The target is the RNA-binding protein KhpA from an unclassified member of the Acidobacteriota, or possibly one domain of it.

Target sequence: MAELQSEGEGGHPLRAVIEVVVRALVDHPDDVRVTESERRGVRVFELRTAPGDMGKIIGRQGRTAAALRTLLAVAAEHQGRRAQLDIKD

The starting binder, a two-helix miniprotein of 63 residues: MTPKEGKRLTREATSILIDRMGERPVEKGRTEEARKLFVKGVRSLKKYAKNYLKALDEEEANQ

Modelled complex:
């Protein structure tokens, strides 16, 4: 289980946290994929969901996605590296 | 980003996400365990954000 239990101090992977949050927002949690890569020193979290779940991640007027991106951006600064959330269709 | 702006943005983003979870009906296959995990995940992000902003405040005070 990629949940937040048993993580050490300062050791929670942002990928796992994003995955937990997104799985709770969608109707098809088993289709959620969060992968991490790096582009030019920036961490990139690529998020994929079932097609019908895209709207649940984006939210009305994009508010949910914007909130996730904001928290991720500030949280990643704590870990010393910038991060970006890339939501795939 | 200033520490004051960062604290405001973090609070607003957290509130938006918590409200979003409250809008989902439990009967649509959502369990209380899933809700608890969501809240825990959002609080973890908020905690990392707050720790960063606290460090920025301490650096400004030490100028």
């Amino acid at each position: 289980m990629a949940e937040l239990q048993s993580e050490g101090e300062g050791g929670h992977p942002l990928r796992a946290v994003i995955e937990v949050v997104v799985r709770a927002l969608v109707d098809h949690p088993d289709d959620v994929r969060v992968t991490e890569s790096e582009r030019r020193g920036v961490r990139v979290f690529e998020l994929r969901t079932a097609p019908g779940d895209m709207g649940k991640i984006i939210g009305r007027q994009g508010r949910t996605a914007a909130a996730l991106r904001t928290l991720l951006a500030v949280a990643a600064e704590h870990q010393g590296r910038r991060a970006q959330l890339d939501i795939k269709d | 980003m200033t520490p004051k702006e960062g604290k405001r943005l973090t609070r607003e983003a957290t509130s938006i996400l918590i409200d979003r979870m409250g809008e989902r009906p439990v009967e649509k296959g959502r369990t209380e365990e899933a809700r608890k995990l969501f809240v825990k995940g959002v609080r973890s992000l908020k905690k990392y954000a707050k720790n960063y902003l606290k460090a920025l405040d301490e650096e400004e005070a030490n100028q």

The site is mostly helical. Target V17, V21, L25, A67, L68, L71 and V74 form a nonpolar surface, bordered by D27, K56, R63, E77 and H78. Every structure and outcome here is a computed estimate that experiments would have to confirm. Each step alters the running best, which at first is the starting binder.

## Step 1

Q: Would A13S, L17F and N51S make the binder better?

A: Probably not; it looks far worse. Binder A13 and L17 originally sit on the helix around target A67, and N51 meets target H78. The variant cannot be placed reliably, so its contacts offer no explanation.

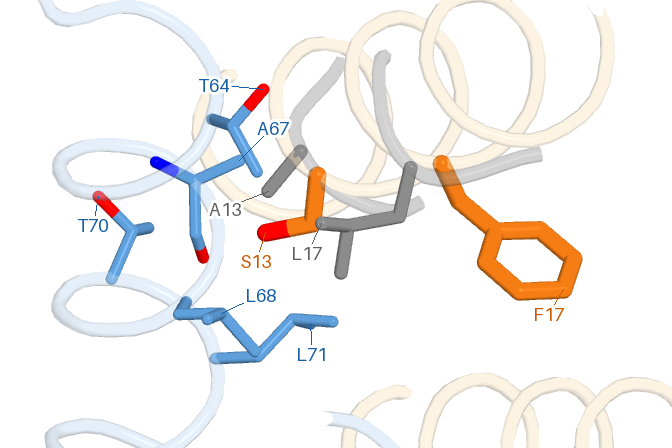
L17F and A13S are overlaid on the earlier pose near target A67, L68 and L71, with old side chains gray, new ones orange and target residues blue. Here and below, any dashes link polar atoms that lie close in one sampled model; the text counts only contacts that most of the models share.

## Step 2

Q: Could M21G, R24E, K40R and L45M boost binding?

A: No, they likely reduce it. Binder R24 grips target L25 and forms a salt bridge with target D27, whereas glutamate, sharing D27's charge, does neither. G21 has no side chain to reach target A24. These losses may outweigh M45's added contact with target L72.

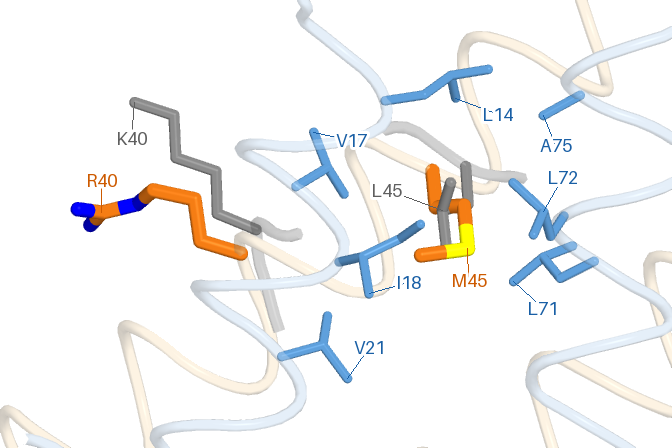
L45M and K40R are shown with target V17, L71 and L72.

## Step 3

Q: Following K46F, how does the binder compare with the running best?

A: It is predicted to bind worse. The lysine only grazes target L71, and the phenylalanine finds no lasting partner. Binder M1 and M21 lose their contacts with target V74 and A24, suggesting an indirect cost.

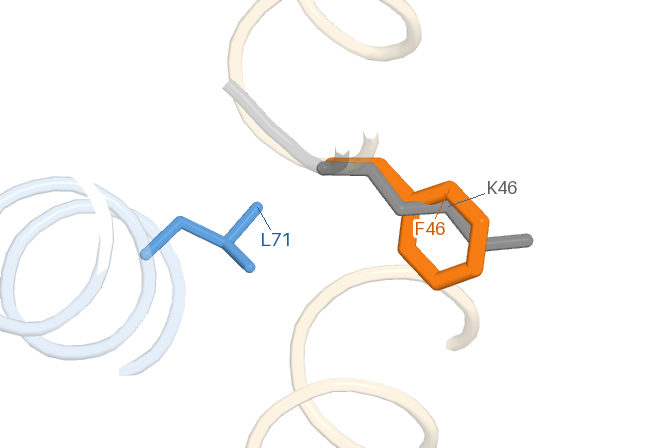
K46F is shown beside target L71.

## Step 4

Q: True or false: the L45I variant would outperform the running best.

A: True, by a wide predicted margin. This second-helix position keeps target V17 and trades target L71 for V21. The pose shifts, bringing binder M1 to target E77 and binder L9 to target T70. Isoleucine branches closer to the backbone than leucine, which may seat the helix better here. L45I is carried forward.

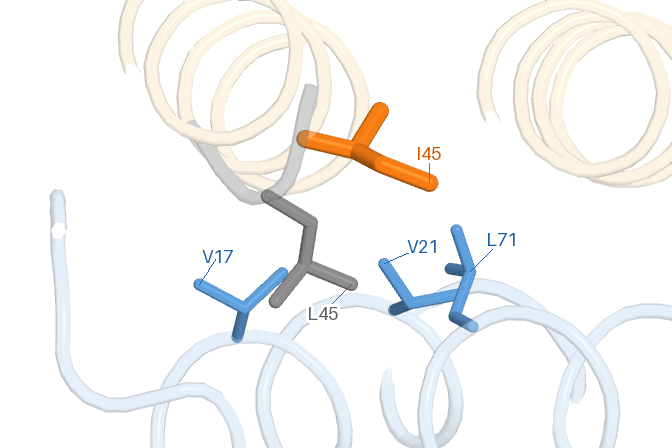
L45I is shown with target V17, V21 and L71, the old binder overlaid on the new pose.

## Step 5

Q: Would A13I, L17Y, R24M and L37D improve the binder?

A: Probably not; it looks far worse, and no dependable pose emerges. Possible causes include crowding near target A67, loss of the charge that pairs with target D27, and an acid replacing the leucine against target R23, A24 and P29.

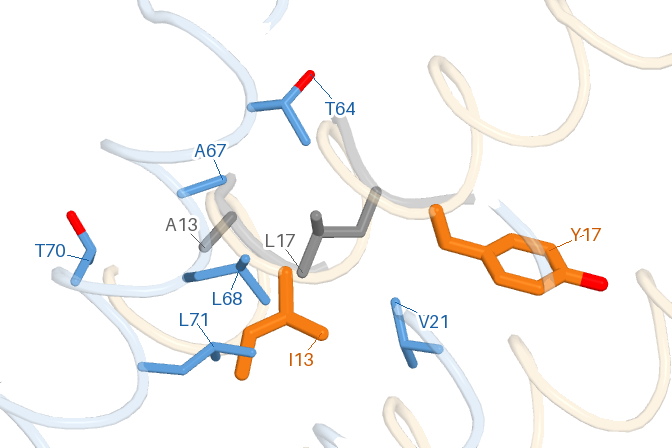
L17Y and A13I are overlaid on the earlier pose near target V21, A67 and L68.

## Step 6

Q: Could R20Q, E33G, G41A and R43K strengthen binding?

A: No, they likely weaken it greatly. Binder position 20 swaps packing on target L25 for a hydrogen bond to target T64, and A41 meets target V20. However, binder M1 loses its backbone hydrogen bond to target E77, and the new glycine may loosen the second helix.

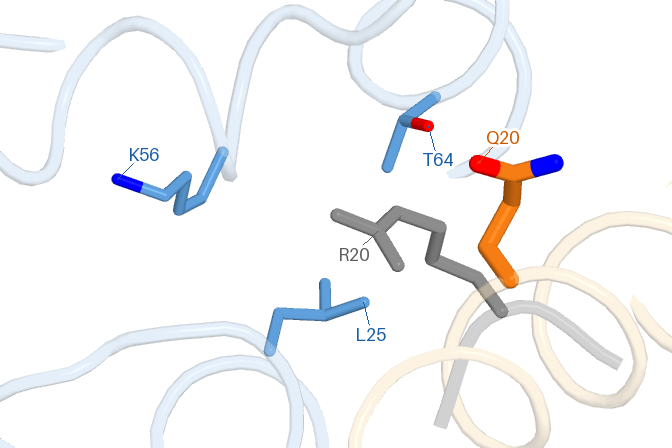
R20Q is shown with target L25, K56 and T64.

## Step 7

Q: After L17M, L37F and L56N, how does the binder compare with the running best?

A: Its predicted binding is far worse, with no trustworthy placement. All three leucines rest on the target, at V21, A24 and H78 among others. Methionine and phenylalanine are still nonpolar, so shape may matter, though the asparagine could also be responsible.

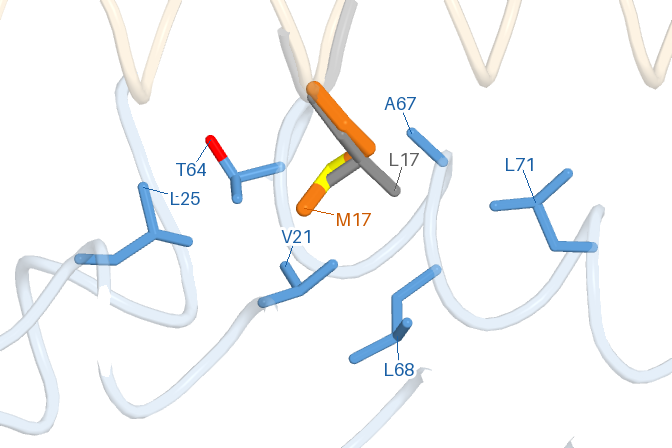
L17M is shown with target V21, A67 and L68.

## Step 8

Q: True or false: A13S, S44D and I45R would beat the running best.

A: False; the variant is expected to fall far behind. In a shifted pose, binder S13 keeps target A67 but loses T70 and L71. R45 leaves target V21 and only brushes V17. Both changes put polar groups against a largely nonpolar surface, a plausible cost.

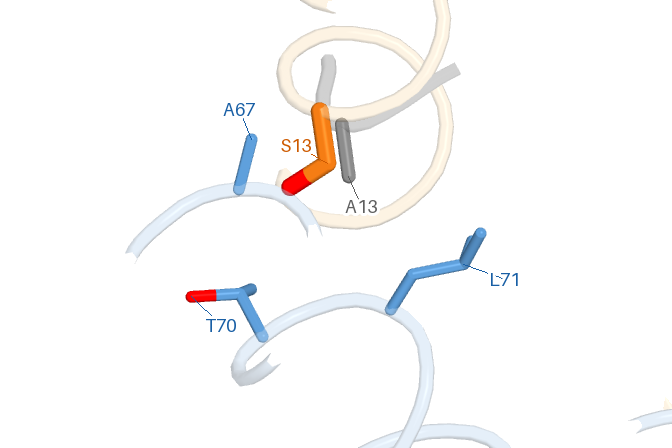
A13S is shown with target A67, T70 and L71.

## Step 9

Q: Would T10V make the binder better?

A: Probably not; it looks far worse. Valine settles against target L71 and V74, which threonine hardly reaches, while binder L17 loses target V21. The contacts do not readily explain so large a drop, a reminder that extra nonpolar packing guarantees nothing.

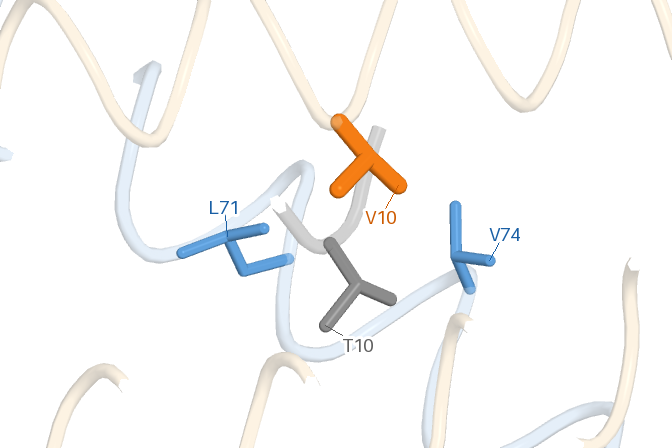
T10V is shown with target L71 and V74.

## Step 10

Q: Could M1K, A13M, K47T and N51H boost binding?

A: No, they likely reduce it sharply. Binder K1 gains a salt bridge with target E77 but gives up target V74. M13 keeps alanine's partners, yet the pose shifts, perhaps to accommodate its longer side chain.

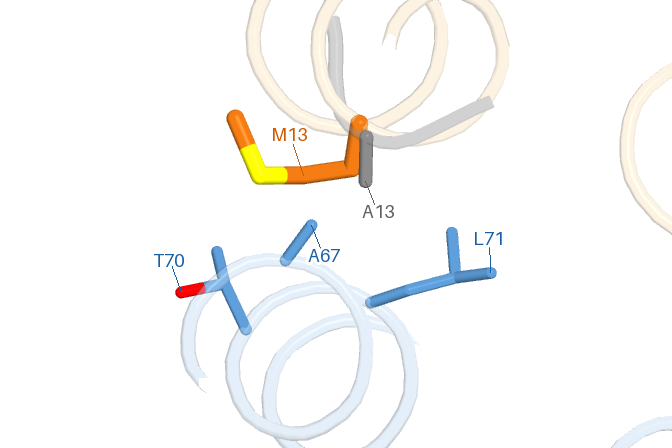
A13M is shown with target A67, T70 and L71.

## Step 11

Q: Following I16V, R24V and E33I, how does the binder fare against the running best?

A: It is modelled to bind far worse. Binder V24 still touches target L25, but can neither hydrogen bond to its backbone nor pair with target D27. The shorter V16 loses target R63, and the pose moves. Lost anchoring at the site's edge may be the cause.

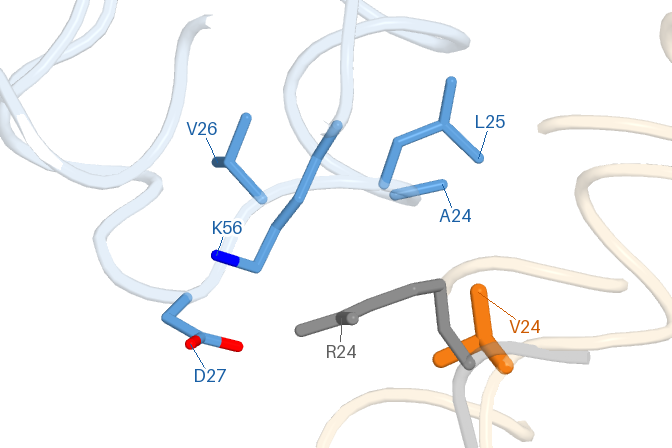
R24V is shown with target L25, D27 and K56.

## Step 12

Q: True or false: G6S, T14K and E59R would outperform the running best.

A: False; predicted binding is far poorer, and the pose is uncertain. Binder E59 hydrogen bonds to target H78, and arginine reverses its charge. G6 and T14 lie just off target V74 and L71, where larger polar groups may fit badly.

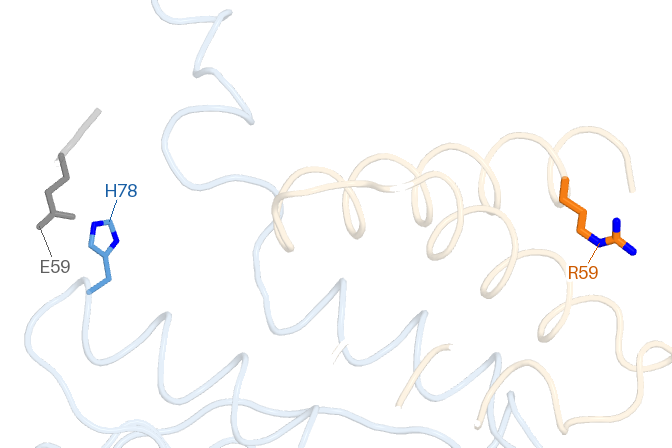
E59R is overlaid on the earlier pose beside target H78.

## Step 13

Q: Would K47E, N51D and Y52L make the binder better?

A: Probably, yes. Binder E47 gains a hydrogen bond to target H12, while D51 only skims the target. L52 gives up tyrosine's hydrogen bond to the target V74 backbone but packs against target L4, V74 and A75, and binder A55 now meets target H78. No single change can take the credit, and all three are kept.

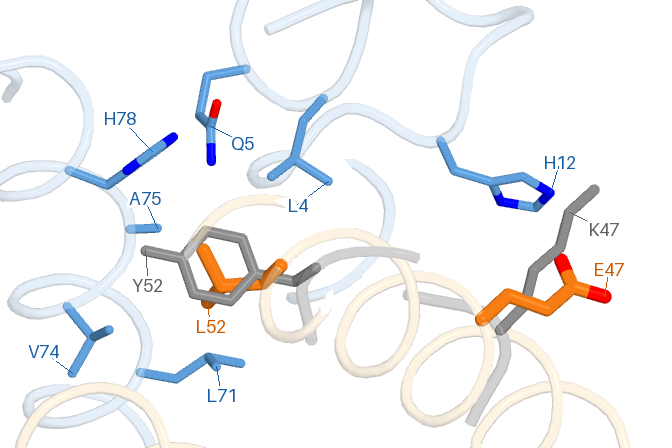
Y52L and K47E are shown with target H12, V74, A75 and H78.

## Step 14

Q: Could P25A, R30M, I45L and K46R strengthen binding?

A: Yes, they likely do. Only position 45 touches the target, and the restored leucine keeps target V21 while losing V17 and L71. Elsewhere, binder K28 gains a hydrogen bond to the target A24 backbone. Since step 4 favors isoleucine, the gain may come from the other changes, perhaps from removing a helix-distorting proline. All four enter the running best.

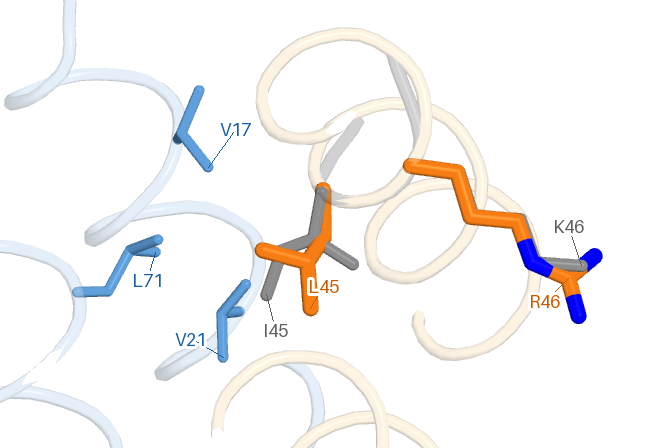
I45L and K46R are shown with target V17, V21 and L71.

## Step 15

Q: After M1D, R24D and L45F, how does the binder compare with the running best?

A: It is predicted to bind far worse. Binder D1 lies near target E77 and binder D24 near target D27, so repulsion is a likely cause. A salt bridge from D24 to target K56 and F45's added contact with target L71 apparently cannot compensate.

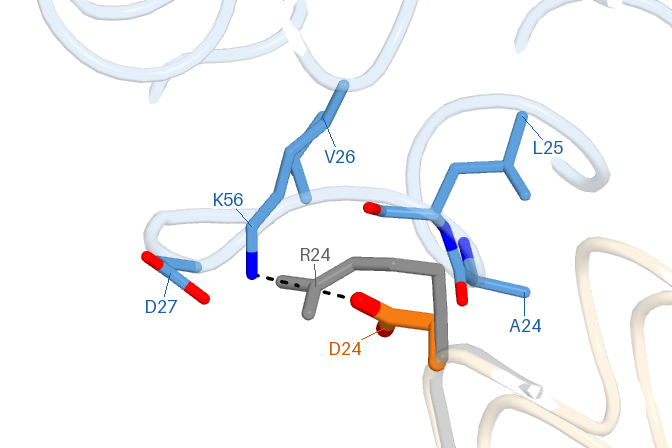
R24D is shown with target L25, D27 and K56.

## Step 16

Q: True or false: G6A, I16E, K40E and D51E would beat the running best.

A: False; the two are expected roughly to tie. Binder E16 keeps isoleucine's partners and adds a salt bridge to target R63, while E40 still rests on target V20. Exposed charge pairs compete with water, which may limit their value. The changes are not kept.

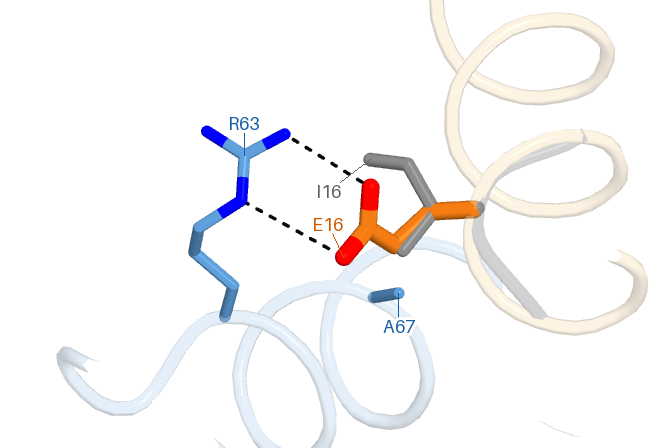
I16E is shown with target R63 and A67.

## Step 17

Q: Would R24K, L52Y and E59A improve the binder?

A: Probably not; it looks worse. Binder K24 preserves the salt bridge with target D27 but loses the hydrogen bond to the target L25 backbone, hinting that arginine offers more than charge. A59 also drops the bond to target H78, although Y52 regains one to target V74.

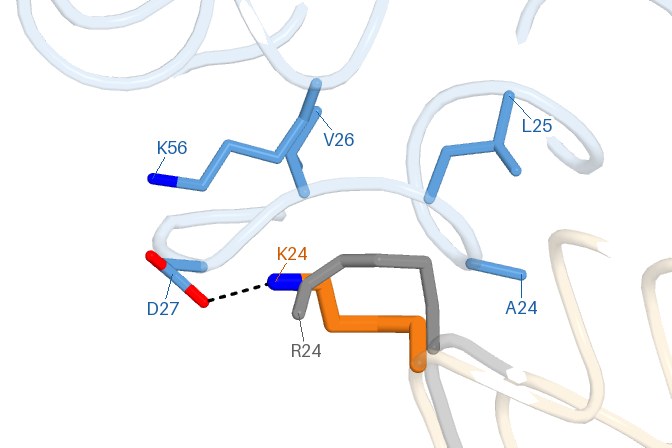
R24K is shown with target L25, V26 and D27.

## Step 18

Q: Could L9K, F38Y, E47K and D51E boost binding?

A: No, binding likely stays level. Binder K9 covers target T70 and V74 as leucine does, presumably with its carbon chain, and Y38 remains marginal. K47 pairs with target E3 and E51 meets target M1 and L4, without evident net benefit. The running best stands.

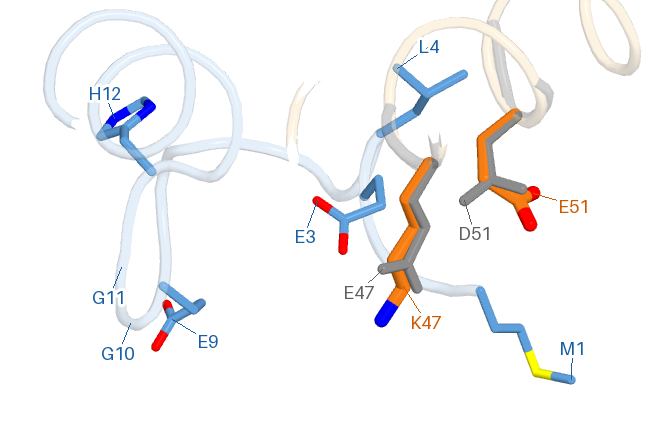
D51E and E47K are shown with target M1, E3, L4 and H12.

## Step 19

Q: Following D51N, how does the binder compare with the running best?

A: It is predicted to bind comparably. Neither side chain holds a lasting contact with the target, which may be why removing the charge matters little. D51 stays.

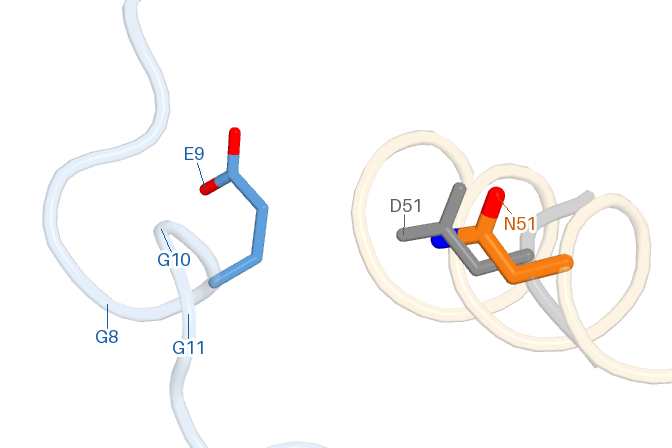
D51N is shown with target G8, E9, G10 and G11.

## What the predictions favor

The overall best comes from step 14 and is predicted to bind far better than the start, with a confidently modelled interface. It carries P25A, R30M, K46R, K47E, N51D and Y52L, with position 45 back at leucine.

Final sequence: MTPKEGKRLTREATSILIDRMGERAVEKGMTEEARKLFVKGVRSLREYAKDLLKALDEEEANQ

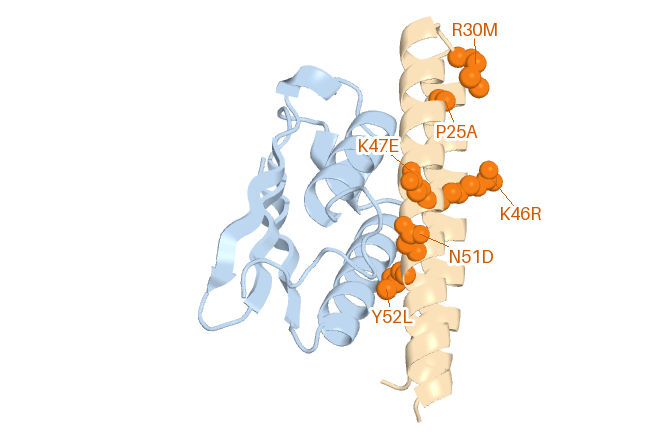
The final complex shows the target in pale blue and the binder in pale orange, with side chains that differ from the start as orange spheres.

The predictions favor a closely fitted nonpolar core: small A13 and aliphatic L17 against the helix around target A67, with M21 and leucine or isoleucine at 45 against target V21. Binder M1, L9, L37, Y48 and L52 extend that packing. At the edges, they favor arginine at 24, reaching both target D27 and the target L25 backbone, and glutamate at 59, facing target H78. Every variant altering binder position 13, 17, 24 or 59 fares worse, though always alongside other changes.

Binder positions 9, 16, 40, 47 and 51 appear more tolerant, including of charged side chains. The predictions argue against bulk or polarity at 13, aromatic rings at 17, valine at 10, phenylalanine at 46, arginine at 45, and acids beside target D27 or E77. Of these warnings, only T10V and K46F rest on single changes.